# Designing a minibinder for YffB, variant by variant

The target is protein YffB from Gammaproteobacteria.

Target sequence: MTTTLYGIKNCDTVKKARKWLEENTIDYTFHDFRVDGINADMITGWLQQQPVEKLVNKRSTTWKQLSDDDKNNLSDTSAISLCVAHETLVKRPVLDHNGDIHLGFKAADYTAIFGK

Starting binder sequence: SLSDETLEEAFKEHLRELQYLEMLYDDKVEKAEEKGASKEKLEKYRRRAIRAIKAIVILFEIRIRASSASDEEKRALIRFLRRKKRAIIKAMQ

The predicted pose of the binder on its target:
């Protein structure tokens, strides 16, 4: 039974998720993209459960700065390379709870996931 | 050289700091839109973010100019930084 939270340490939403997990006494590992890395295997695995449209945050300023070609031709294959090159494209946090992948943080969602 | 390697690492950190300001803006706007925030509130967040981006870029330019790098390298880094600033601000509008 494993719980891993992925994100960027200083992101407000990631901090809120970590605070919720700690207040509810959940054992978890934090994986910081900027310290522990981000690679194609991670993105490929998450795409098995989550559509590219949810995993890639098109509302981000990072997305808006991409070329028109990249924005118009988004696919599972290109999402892998884009997210590895630009970790801020990934919808944060990513929660891997016993192999189930969840994107973003809402306290109500985590309460349901962890049975609190 | 040693000075070139140190400047390169500092410049990468500057770009990460800019990216952090982008993430804060993105998080604030997304949450505010989900709660139905007014156009005035969203514009206030935008103006604050743009002001912060402009201020920190000025600081980074000062640091680059104070480095031991050649004038040519300093000019190239400042040009790249200003181009990045403009791209970020455009993405916020």
């Amino acid at each position: 039974m494993t719980t891993t939270l992925y994100g960027i340490k200083n992101c407000d939403t990631v901090k809120k998720a970590r605070k919720w997990l700690e207040e509810n006494t959940i054992d978890y590992t934090f994986h910081d993209f900027r310290v522990d890395g981000i690679n194609a295997d991670m993105i490929t695995g998450w795409l098995q459960q989550q559509p590219v449209e949810k995993l890639v945050n098109k509302r981000s300023t990072t997305w808006k700065q991409l070329s028109d070609d990249d924005k118009n031709n988004l696919s599972d294959t290109s999402a892998i390379s884009l997210c590895v090159a630009h970790e801020t494209l990934v919808k944060r946090p990513v929660l891997d709870h016993n192999g189930d992948i969840h994107l973003g943080f809402k306290a109500a969602d985590y309460t349901a996931i962890f049975g609190k | 050289s040693l000075s070139d390697e140190t400047l390169e690492e500092a410049f990468k950190e500057h770009l990460r700091e800019l990216q952090y300001l982008e993430m804060l803006y993105d998080d604030k706007v997304e949450k505010a839109e989900e709660k139905g925030a007014s156009k005035e509130k969203l514009e206030k967040y935008r103006r604050r973010a743009i002001r912060a981006i402009k201020a920190i870029v000025i600081l980074f330019e000062i640091r680059i100019r104070a480095s031991s790098a050649s004038d040519e390298e300093k000019r190239a880094l400042i040009r790249f930084l200003r181009r990045k600033k403009r791209a970020i601000i455009k993405a916020m509008q």

All structures and binding effects here are computed estimates that experiments would have to confirm.

## 1. p.Asp4Ser and p.Lys44Arg

Q: The binder's Asp4 and Lys44 make no lasting contact with the target. Should I expect p.Asp4Ser and p.Lys44Arg to leave binding intact, or change it?

A: Leave it intact, by prediction. The new residues also stay off the target, which probably explains why little changes, although binder Ala91 gains contact with target Lys64. The starting design remains the parent sequence, the best so far.

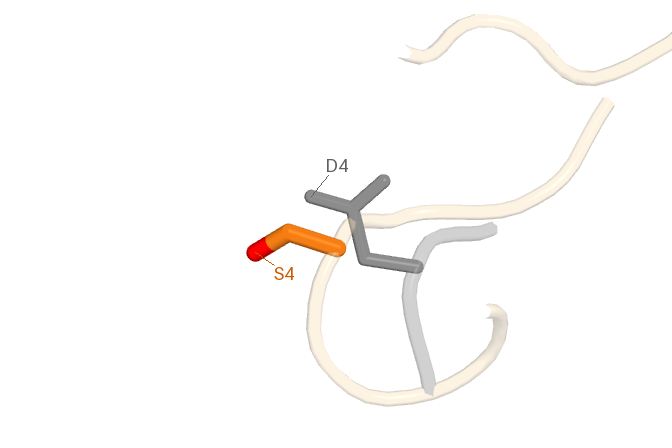
p.Asp4Ser, with no target residue near enough to draw; close-ups show old side chains in gray, new ones in orange and target residues in blue. These views use one predicted model apiece and draw its polar contacts as dashes; a bond that most other predictions lack is treated as absent in the text.

## 2. p.Tyr20Phe, p.Tyr25Val and p.Asp26Tyr

Q: In the binder's first helix, Tyr20 touches target Asn10, Tyr25 touches target Thr61, and Asp26 hydrogen-bonds to that threonine. Do p.Tyr20Phe, p.Tyr25Val and p.Asp26Tyr leave binding unchanged?

A: No, predicted binding goes down sharply. No reliable arrangement of the complex emerges. Replacing a small hydrogen-bond acceptor at position 26 with a bulky ring is one plausible cause.

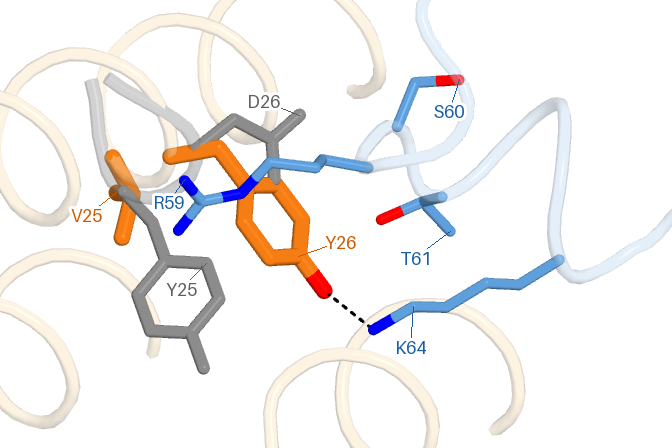
p.Asp26Tyr and p.Tyr25Val beside target Arg59, Ser60, Thr61 and Lys64.

## 3. p.Tyr20Thr and p.Met23Asp

Q: Binder Tyr20 meets target Asn10, while Met23 nestles against the target's Ile8, Thr88 and Arg92. How would p.Tyr20Thr and p.Met23Asp change the interaction?

A: They are predicted to weaken it greatly. Thr20 only grazes target Arg34, which forms a salt bridge with Asp23 and loses its hydrogen bond to binder Gln19. The new charge pair apparently cannot replace the lost packing.

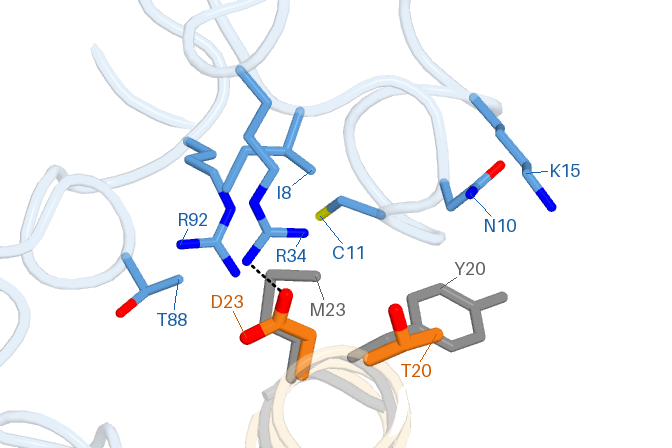
p.Met23Asp and p.Tyr20Thr with target Ile8, Asn10, Arg34, Thr88 and Arg92.

## 4. p.His14Asn and p.Gln19Glu

Q: Binder His14 has no stable target partner, while Gln19 hydrogen-bonds to target Arg34 and touches target Thr88. How do p.His14Asn and p.Gln19Glu alter recognition?

A: Predicted recognition improves greatly, and this variant becomes the parent sequence. Glu19 rests against target His86 and hydrogen-bonds to it. Binder Arg16 gains a salt bridge to target Glu87, and binder Tyr20 gains packing with target Ile8 and a hydrogen bond to target Asn10. Asn14 stays uninvolved, but the mutations' effects cannot be separated.

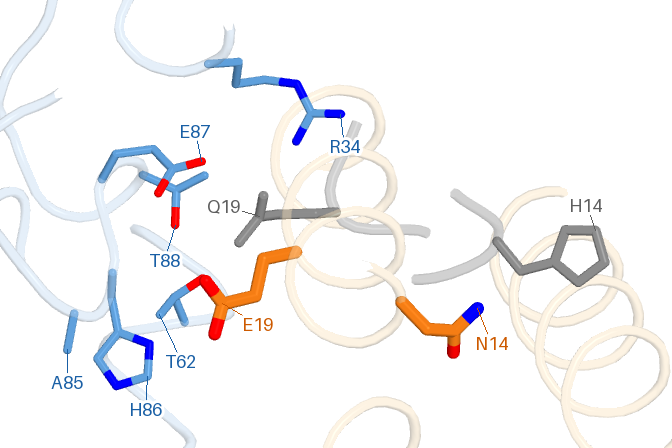
p.Gln19Glu and p.His14Asn with target Arg34, His86, Glu87 and Thr88.

## 5. p.Met23Tyr, p.Val57Ile and p.Ala66Ser

Q: Binder Met23 now lies against the target's Ile8, Cys11, Thr88 and Arg92, while Val57 and Ala66, in the binder's second helix, are off the interface. Is the variant with p.Met23Tyr, p.Val57Ile and p.Ala66Ser predicted to bind less well than the parent sequence?

A: No, better binding is predicted, and all three mutations join the parent sequence. Tyr23 keeps methionine's partners, binder Leu24 reaches target Cys11, and binder Asp27 hydrogen-bonds to target Thr13, though binder Glu22 lets go of target Thr62. The ring may fill this patch more fully, but Ile57 and Ser66 could contribute without touching the target.

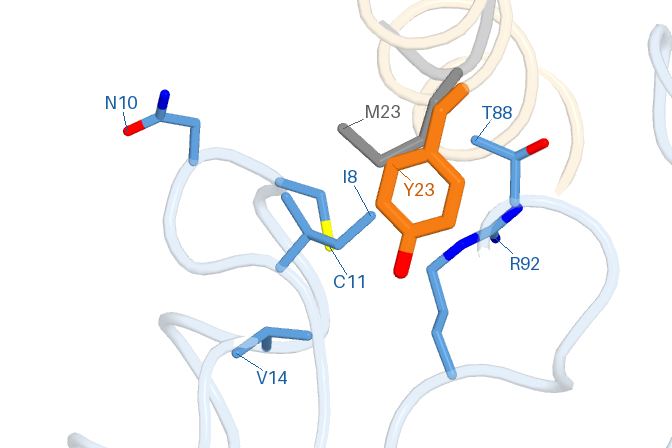
p.Met23Tyr among target Ile8, Cys11, Thr88 and Arg92.

## 6. p.Glu17Leu and p.Asp27Glu

Q: Binder Glu17 skims target Arg34. Binder Asp27 hydrogen-bonds to the target backbone at Asp12 and Thr13 and forms a salt bridge with target Arg92. How's binding affected by p.Glu17Leu and p.Asp27Glu?

A: Negatively, with a large predicted loss. Leu17 has no steady partner, and Glu27 keeps the hydrogen bonds but loses the salt bridge. The bridge from binder Lys28 to target Asp12 also goes. Glutamate's extra carbon may upset a close fit.

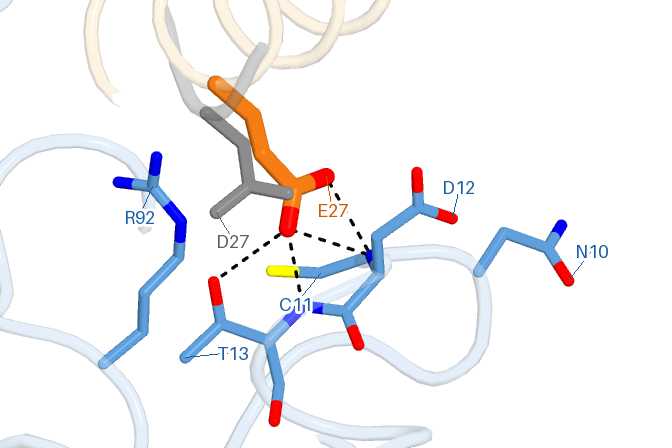
p.Asp27Glu beside target Cys11, Asp12, Thr13 and Arg92.

## 7. p.Asp26Glu and p.Asp27Glu

Q: Binder Asp26 hydrogen-bonds to the backbone and side chain of target Thr61, and Asp27 does likewise with target Thr13. Should I expect p.Asp26Glu and p.Asp27Glu to leave binding intact, or change it?

A: Change it, much for the worse, by prediction. The binder's placement becomes uncertain. Both mutations preserve charge, which suggests that side-chain length matters at one or both sites.

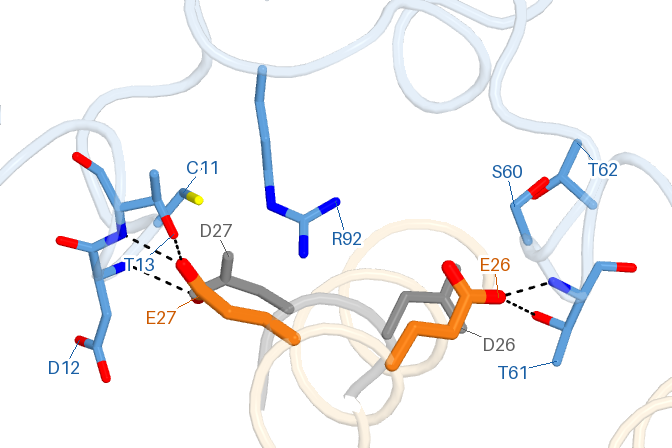
p.Asp26Glu and p.Asp27Glu with target Asp12, Thr13, Ser60, Thr61 and Arg92.

## 8. p.Tyr23Ile and p.Met92Ser

Q: Binder Tyr23 covers the patch around target Ile8 and Thr88, while binder Met92 only brushes target Thr61. Do p.Tyr23Ile and p.Met92Ser leave binding unchanged?

A: No, computed binding falls steeply, leaving no trustworthy complex to inspect. Short, branched isoleucine may fit this patch less well than tyrosine or methionine, though Ser92 could share the blame.

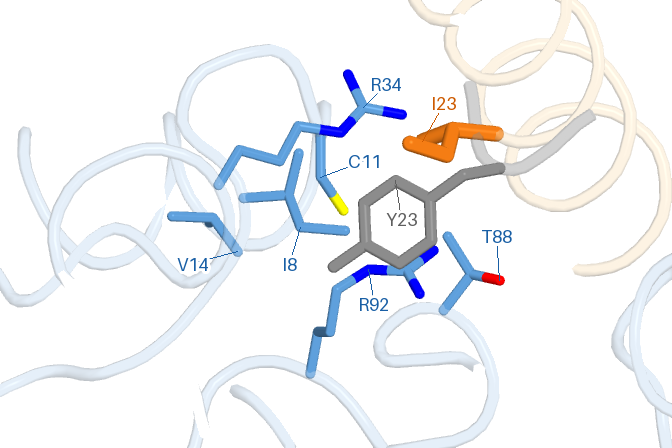
p.Tyr23Ile among target Ile8, Cys11, Thr88 and Arg92.

## 9. p.Asp26Glu, p.Asp27Glu and p.Lys31Glu

Q: Binder Asp26 and Asp27 hold target Thr61 and Thr13, and binder Lys31 pairs with target Asp12 near the target's like-charged Lys16. How would p.Asp26Glu, p.Asp27Glu and p.Lys31Glu change the interaction?

A: They are predicted to weaken it severely, and the new contacts cannot be assigned. Any relief of repulsion from target Lys16 seems insufficient to rescue the longer acids, and Glu31 could itself repel target Asp12.

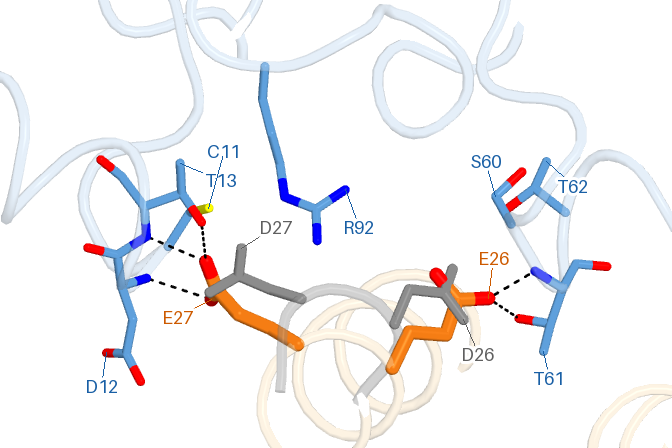
p.Asp26Glu and p.Asp27Glu near target Cys11, Asp12, Thr13 and Thr61.

## 10. p.Glu22Leu, p.Glu30Leu and p.Ala87Gly

Q: Binder Glu22 touches target Thr61 and hydrogen-bonds to target Gln65, which binder Ala87 grazes. Binder Glu30 engages the target's Asn57, Arg59 and Arg92. How do p.Glu22Leu, p.Glu30Leu and p.Ala87Gly alter recognition?

A: Modelled recognition worsens. Leu22 retains only the packing, Leu30 hardly reaches target Arg92, and Gly87 remains peripheral. The likely cost is that leucine cannot supply the glutamates' hydrogen bonds or the salt bridge to that arginine.

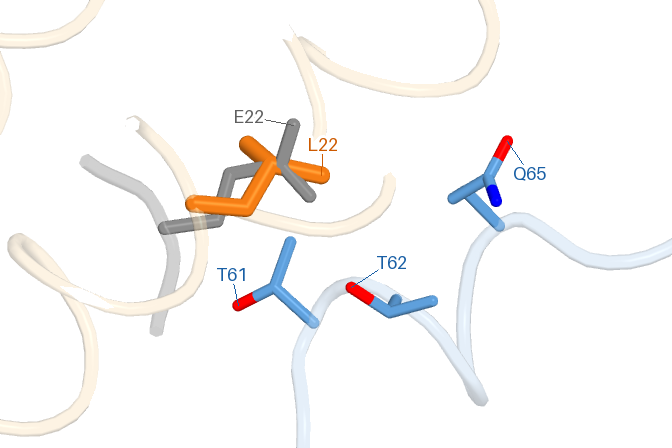
p.Glu22Leu beside target Thr61, Thr62 and Gln65.

## 11. p.Glu22Leu, p.Tyr23Ile and p.Leu24Asp

Q: Binder Glu22 bonds to target Gln65, while binder Tyr23 and Leu24 both touch target Cys11. Would the variant with p.Glu22Leu, p.Tyr23Ile and p.Leu24Asp be expected to bind less well than the parent sequence?

A: Yes, far weaker binding is predicted. Leu22 makes only glancing contact, Ile23 lacks tyrosine's contact with target Arg92, and Asp24 sits near target Asp12. Poorer packing and charge repulsion probably combine.

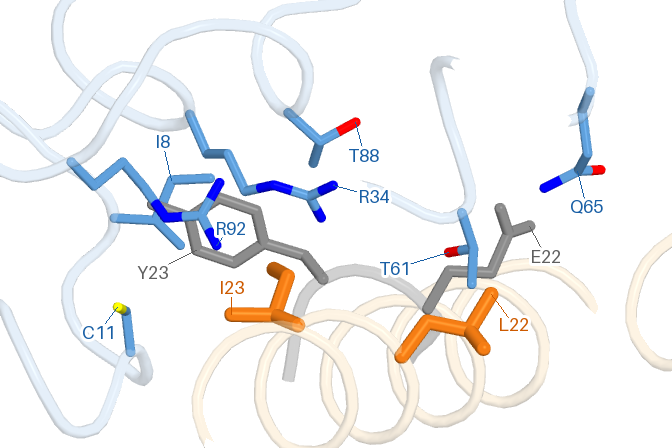
p.Tyr23Ile and p.Glu22Leu with target Ile8, Thr61, Gln65 and Arg92.

## 12. p.Arg16Asp, p.Asp27Tyr and p.Lys35Asp

Q: Binder Arg16 and Asp27 form salt bridges with target Glu87 and Arg92 respectively, and binder Lys35 lies near target Lys16. How's binding affected by p.Arg16Asp, p.Asp27Tyr and p.Lys35Asp?

A: Very negatively, according to the prediction, which offers no dependable binding geometry. Asp16 may repel target Glu87, and Tyr27 is unlikely to reproduce aspartate's compact polar network.

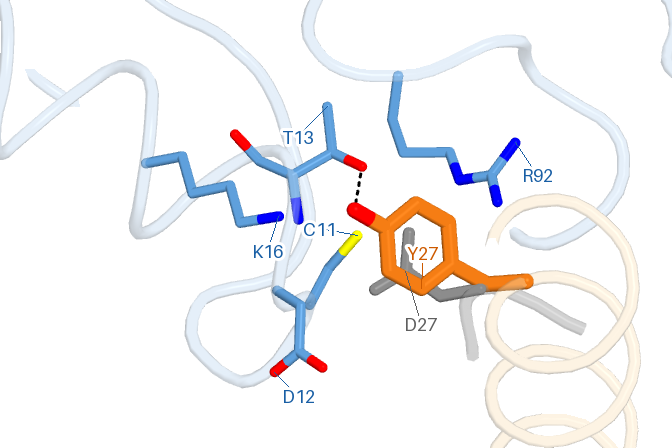
p.Asp27Tyr beside target Asp12, Thr13, Lys16 and Arg92.

## 13. p.Tyr20Gln, p.Glu22Asp and p.Asp27Leu

Q: Binder Tyr20 leans on target Ile8 and Arg34, while binder Glu22 and Asp27 hydrogen-bond to target Gln65 and Thr13. Should I expect p.Tyr20Gln, p.Glu22Asp and p.Asp27Leu to leave binding intact, or change it?

A: Change it, with a steep predicted decline. The model cannot place the binder with confidence. Losing a ring, shortening one acid and making another nonpolar could each contribute.

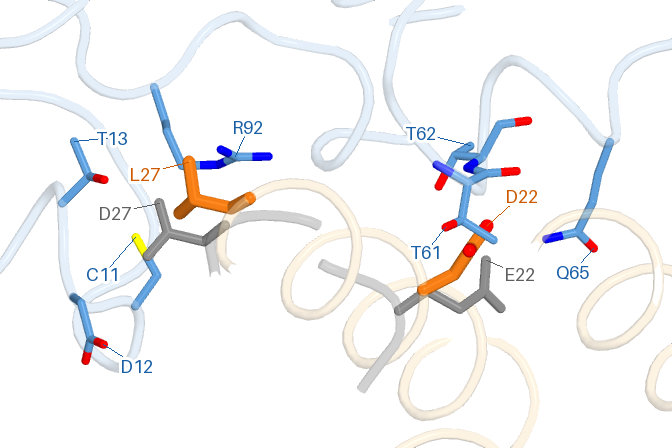
p.Asp27Leu and p.Glu22Asp overlaid on the parent's pose, with target Asp12, Thr13, Thr61 and Gln65.

## 14. p.Lys12Phe, p.Asp26Glu and p.Ile88Leu

Q: Binder Lys12 is off the interface, Asp26 sits against target Ser60 and Thr61, and binder Ile88 skims target Thr61 and Gln65. Do p.Lys12Phe, p.Asp26Glu and p.Ile88Leu leave binding unchanged?

A: No, expected binding drops heavily, and the complex is poorly defined. Binder Asp27 is retained here, which adds to the suspicion that position 26 is itself sensitive to length, although the other mutations may matter too.

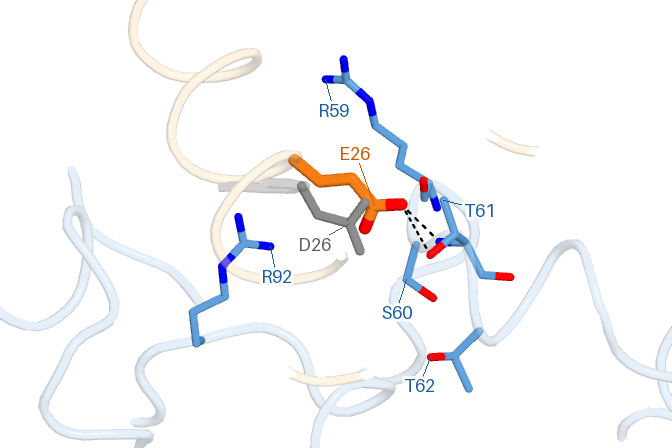
p.Asp26Glu beside target Arg59, Ser60, Thr61 and Thr62.

## 15. p.Tyr20Trp and p.Lys35Asp

Q: Binder Tyr20 rests on target Ile8 and Arg34, and binder Lys35 is close to target Lys16. How would p.Tyr20Trp and p.Lys35Asp change the interaction?

A: They would weaken it greatly, by computed estimate. Trp20 keeps the same partners, Asp35 has none, and the backbone hydrogen bond from binder Arg16 to target Arg34 disappears. These modest changes do not explain so large a loss.

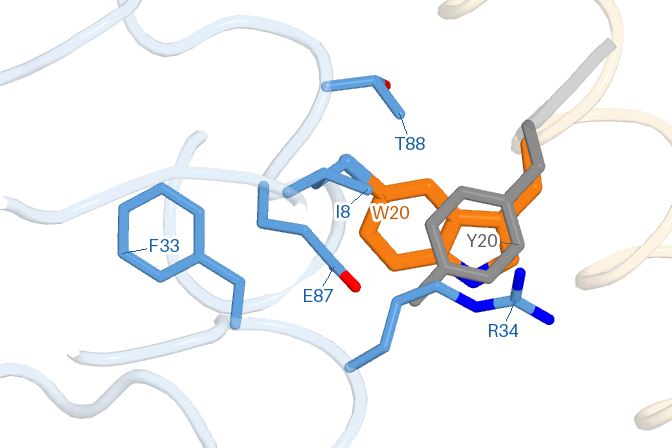
p.Tyr20Trp with target Ile8, Phe33 and Arg34.

## 16. p.Arg16Ser and p.Tyr20Glu

Q: Binder Arg16 pairs with target Glu87, one helical turn from where Tyr20 meets target Ile8 and Arg34. How do p.Arg16Ser and p.Tyr20Glu alter recognition?

A: Predicted recognition becomes far worse. Ser16 hydrogen-bonds to target Arg34 and Glu20 to target Asn10, while binder Glu19 loses its bond to target His86. The new bonds seem a poor trade for a salt bridge and aromatic packing.

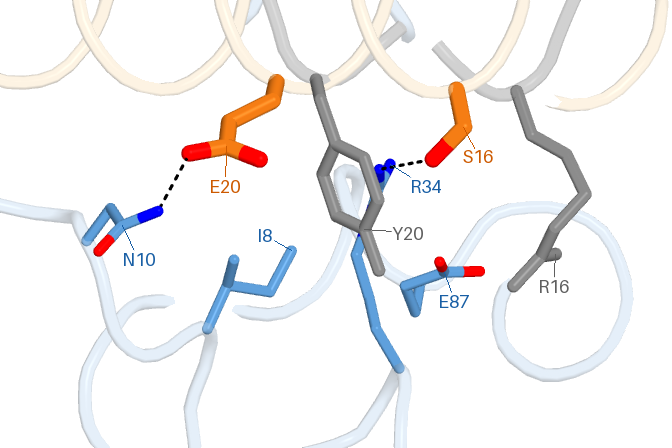
p.Tyr20Glu and p.Arg16Ser with target Ile8, Asn10, Arg34 and Glu87.

## 17. p.Glu19Asp and p.Tyr20Lys

Q: Binder Glu19 hydrogen-bonds to target His86, and Tyr20 lies against target Ile8 and Arg34. Would the variant with p.Glu19Asp and p.Tyr20Lys be expected to bind less well than the parent sequence?

A: Yes, much weaker binding is predicted, with no convincing bound structure. Asp19 may fall short of the histidine, and Lys20 would bring positive charge toward the arginine.

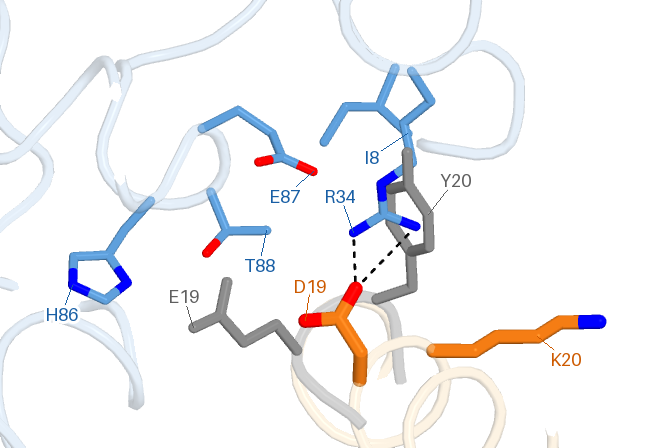
p.Tyr20Lys and p.Glu19Asp with target Ile8, Arg34 and His86.

## 18. p.Tyr23Phe, p.Asp26Glu and p.Lys85Tyr

Q: Binder Tyr23 occupies the patch around target Ile8, Asp26 bonds to target Thr61, and binder Lys85 has no steady partner. How's binding affected by p.Tyr23Phe, p.Asp26Glu and p.Lys85Tyr?

A: Negatively, by a wide predicted margin. Phe23 and Glu26 keep their predecessors' contacts and Tyr85 adds none, but binder Leu24 leaves target Cys11 and binder Arg16 loses its bond to target Arg34. The longer acid may nudge the helix, though the contacts do not settle the cause.

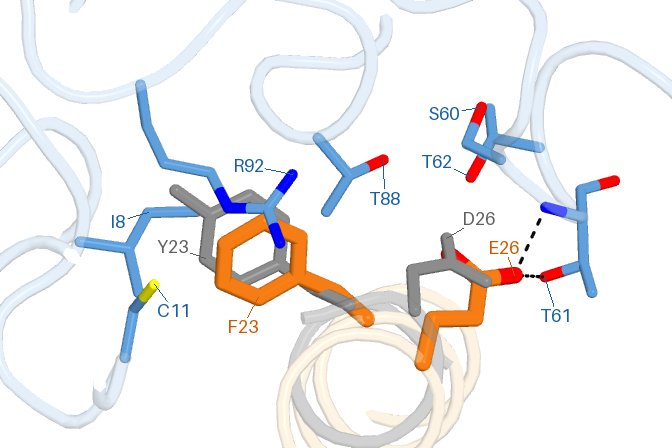
p.Tyr23Phe and p.Asp26Glu with target Ile8, Cys11, Thr61 and Arg92.

## What YffB wants from a binder

The best predicted binder is variant 5, which carries p.His14Asn, p.Gln19Glu, p.Met23Tyr, p.Val57Ile and p.Ala66Ser. It ranks far above the start and has a confidently modelled interface.

Final sequence: SLSDETLEEAFKENLRELEYLEYLYDDKVEKAEEKGASKEKLEKYRRRAIRAIKAIIILFEIRIRSSSASDEEKRALIRFLRRKKRAIIKAMQ

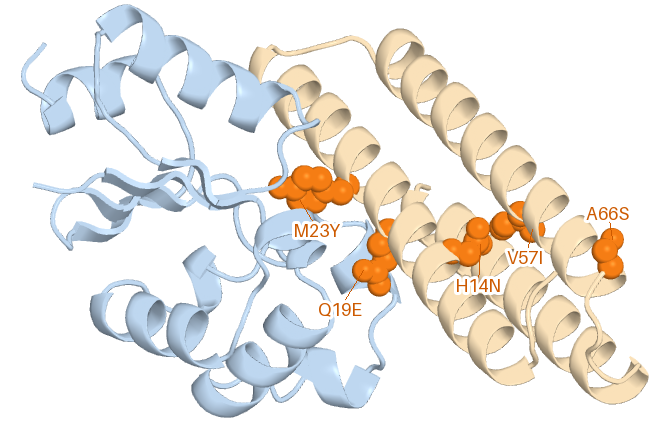
The final complex, with the target pale blue, the binder pale orange and side chains that differ from the start as orange spheres.

The predictions favor an interface carried by the binder's first helix, with tyrosines at its center. Binder Tyr20 lies on target Ile8 and Arg34, and binder Tyr23 on target Ile8, Cys11, Thr88 and Arg92, helped by nonpolar Leu24 next to it. Short acids are favored alongside: binder Asp26 for target Thr61, and binder Asp27 for the target's Asp12–Thr13 backbone and Arg92.

Around this center, the favored side chains are long and charged. The binder's Arg16, Glu19, Glu22 and Glu30 meet the target's Glu87, His86, Gln65 and Arg92 respectively.

The predictions argue against lengthening either central aspartate, replacing binder Tyr20 even with another aromatic, putting isoleucine or aspartate at position 23, or trading hydrogen-bonding acids for hydrophobic residues. Every variant changes several positions at once, so each of these preferences remains an inference.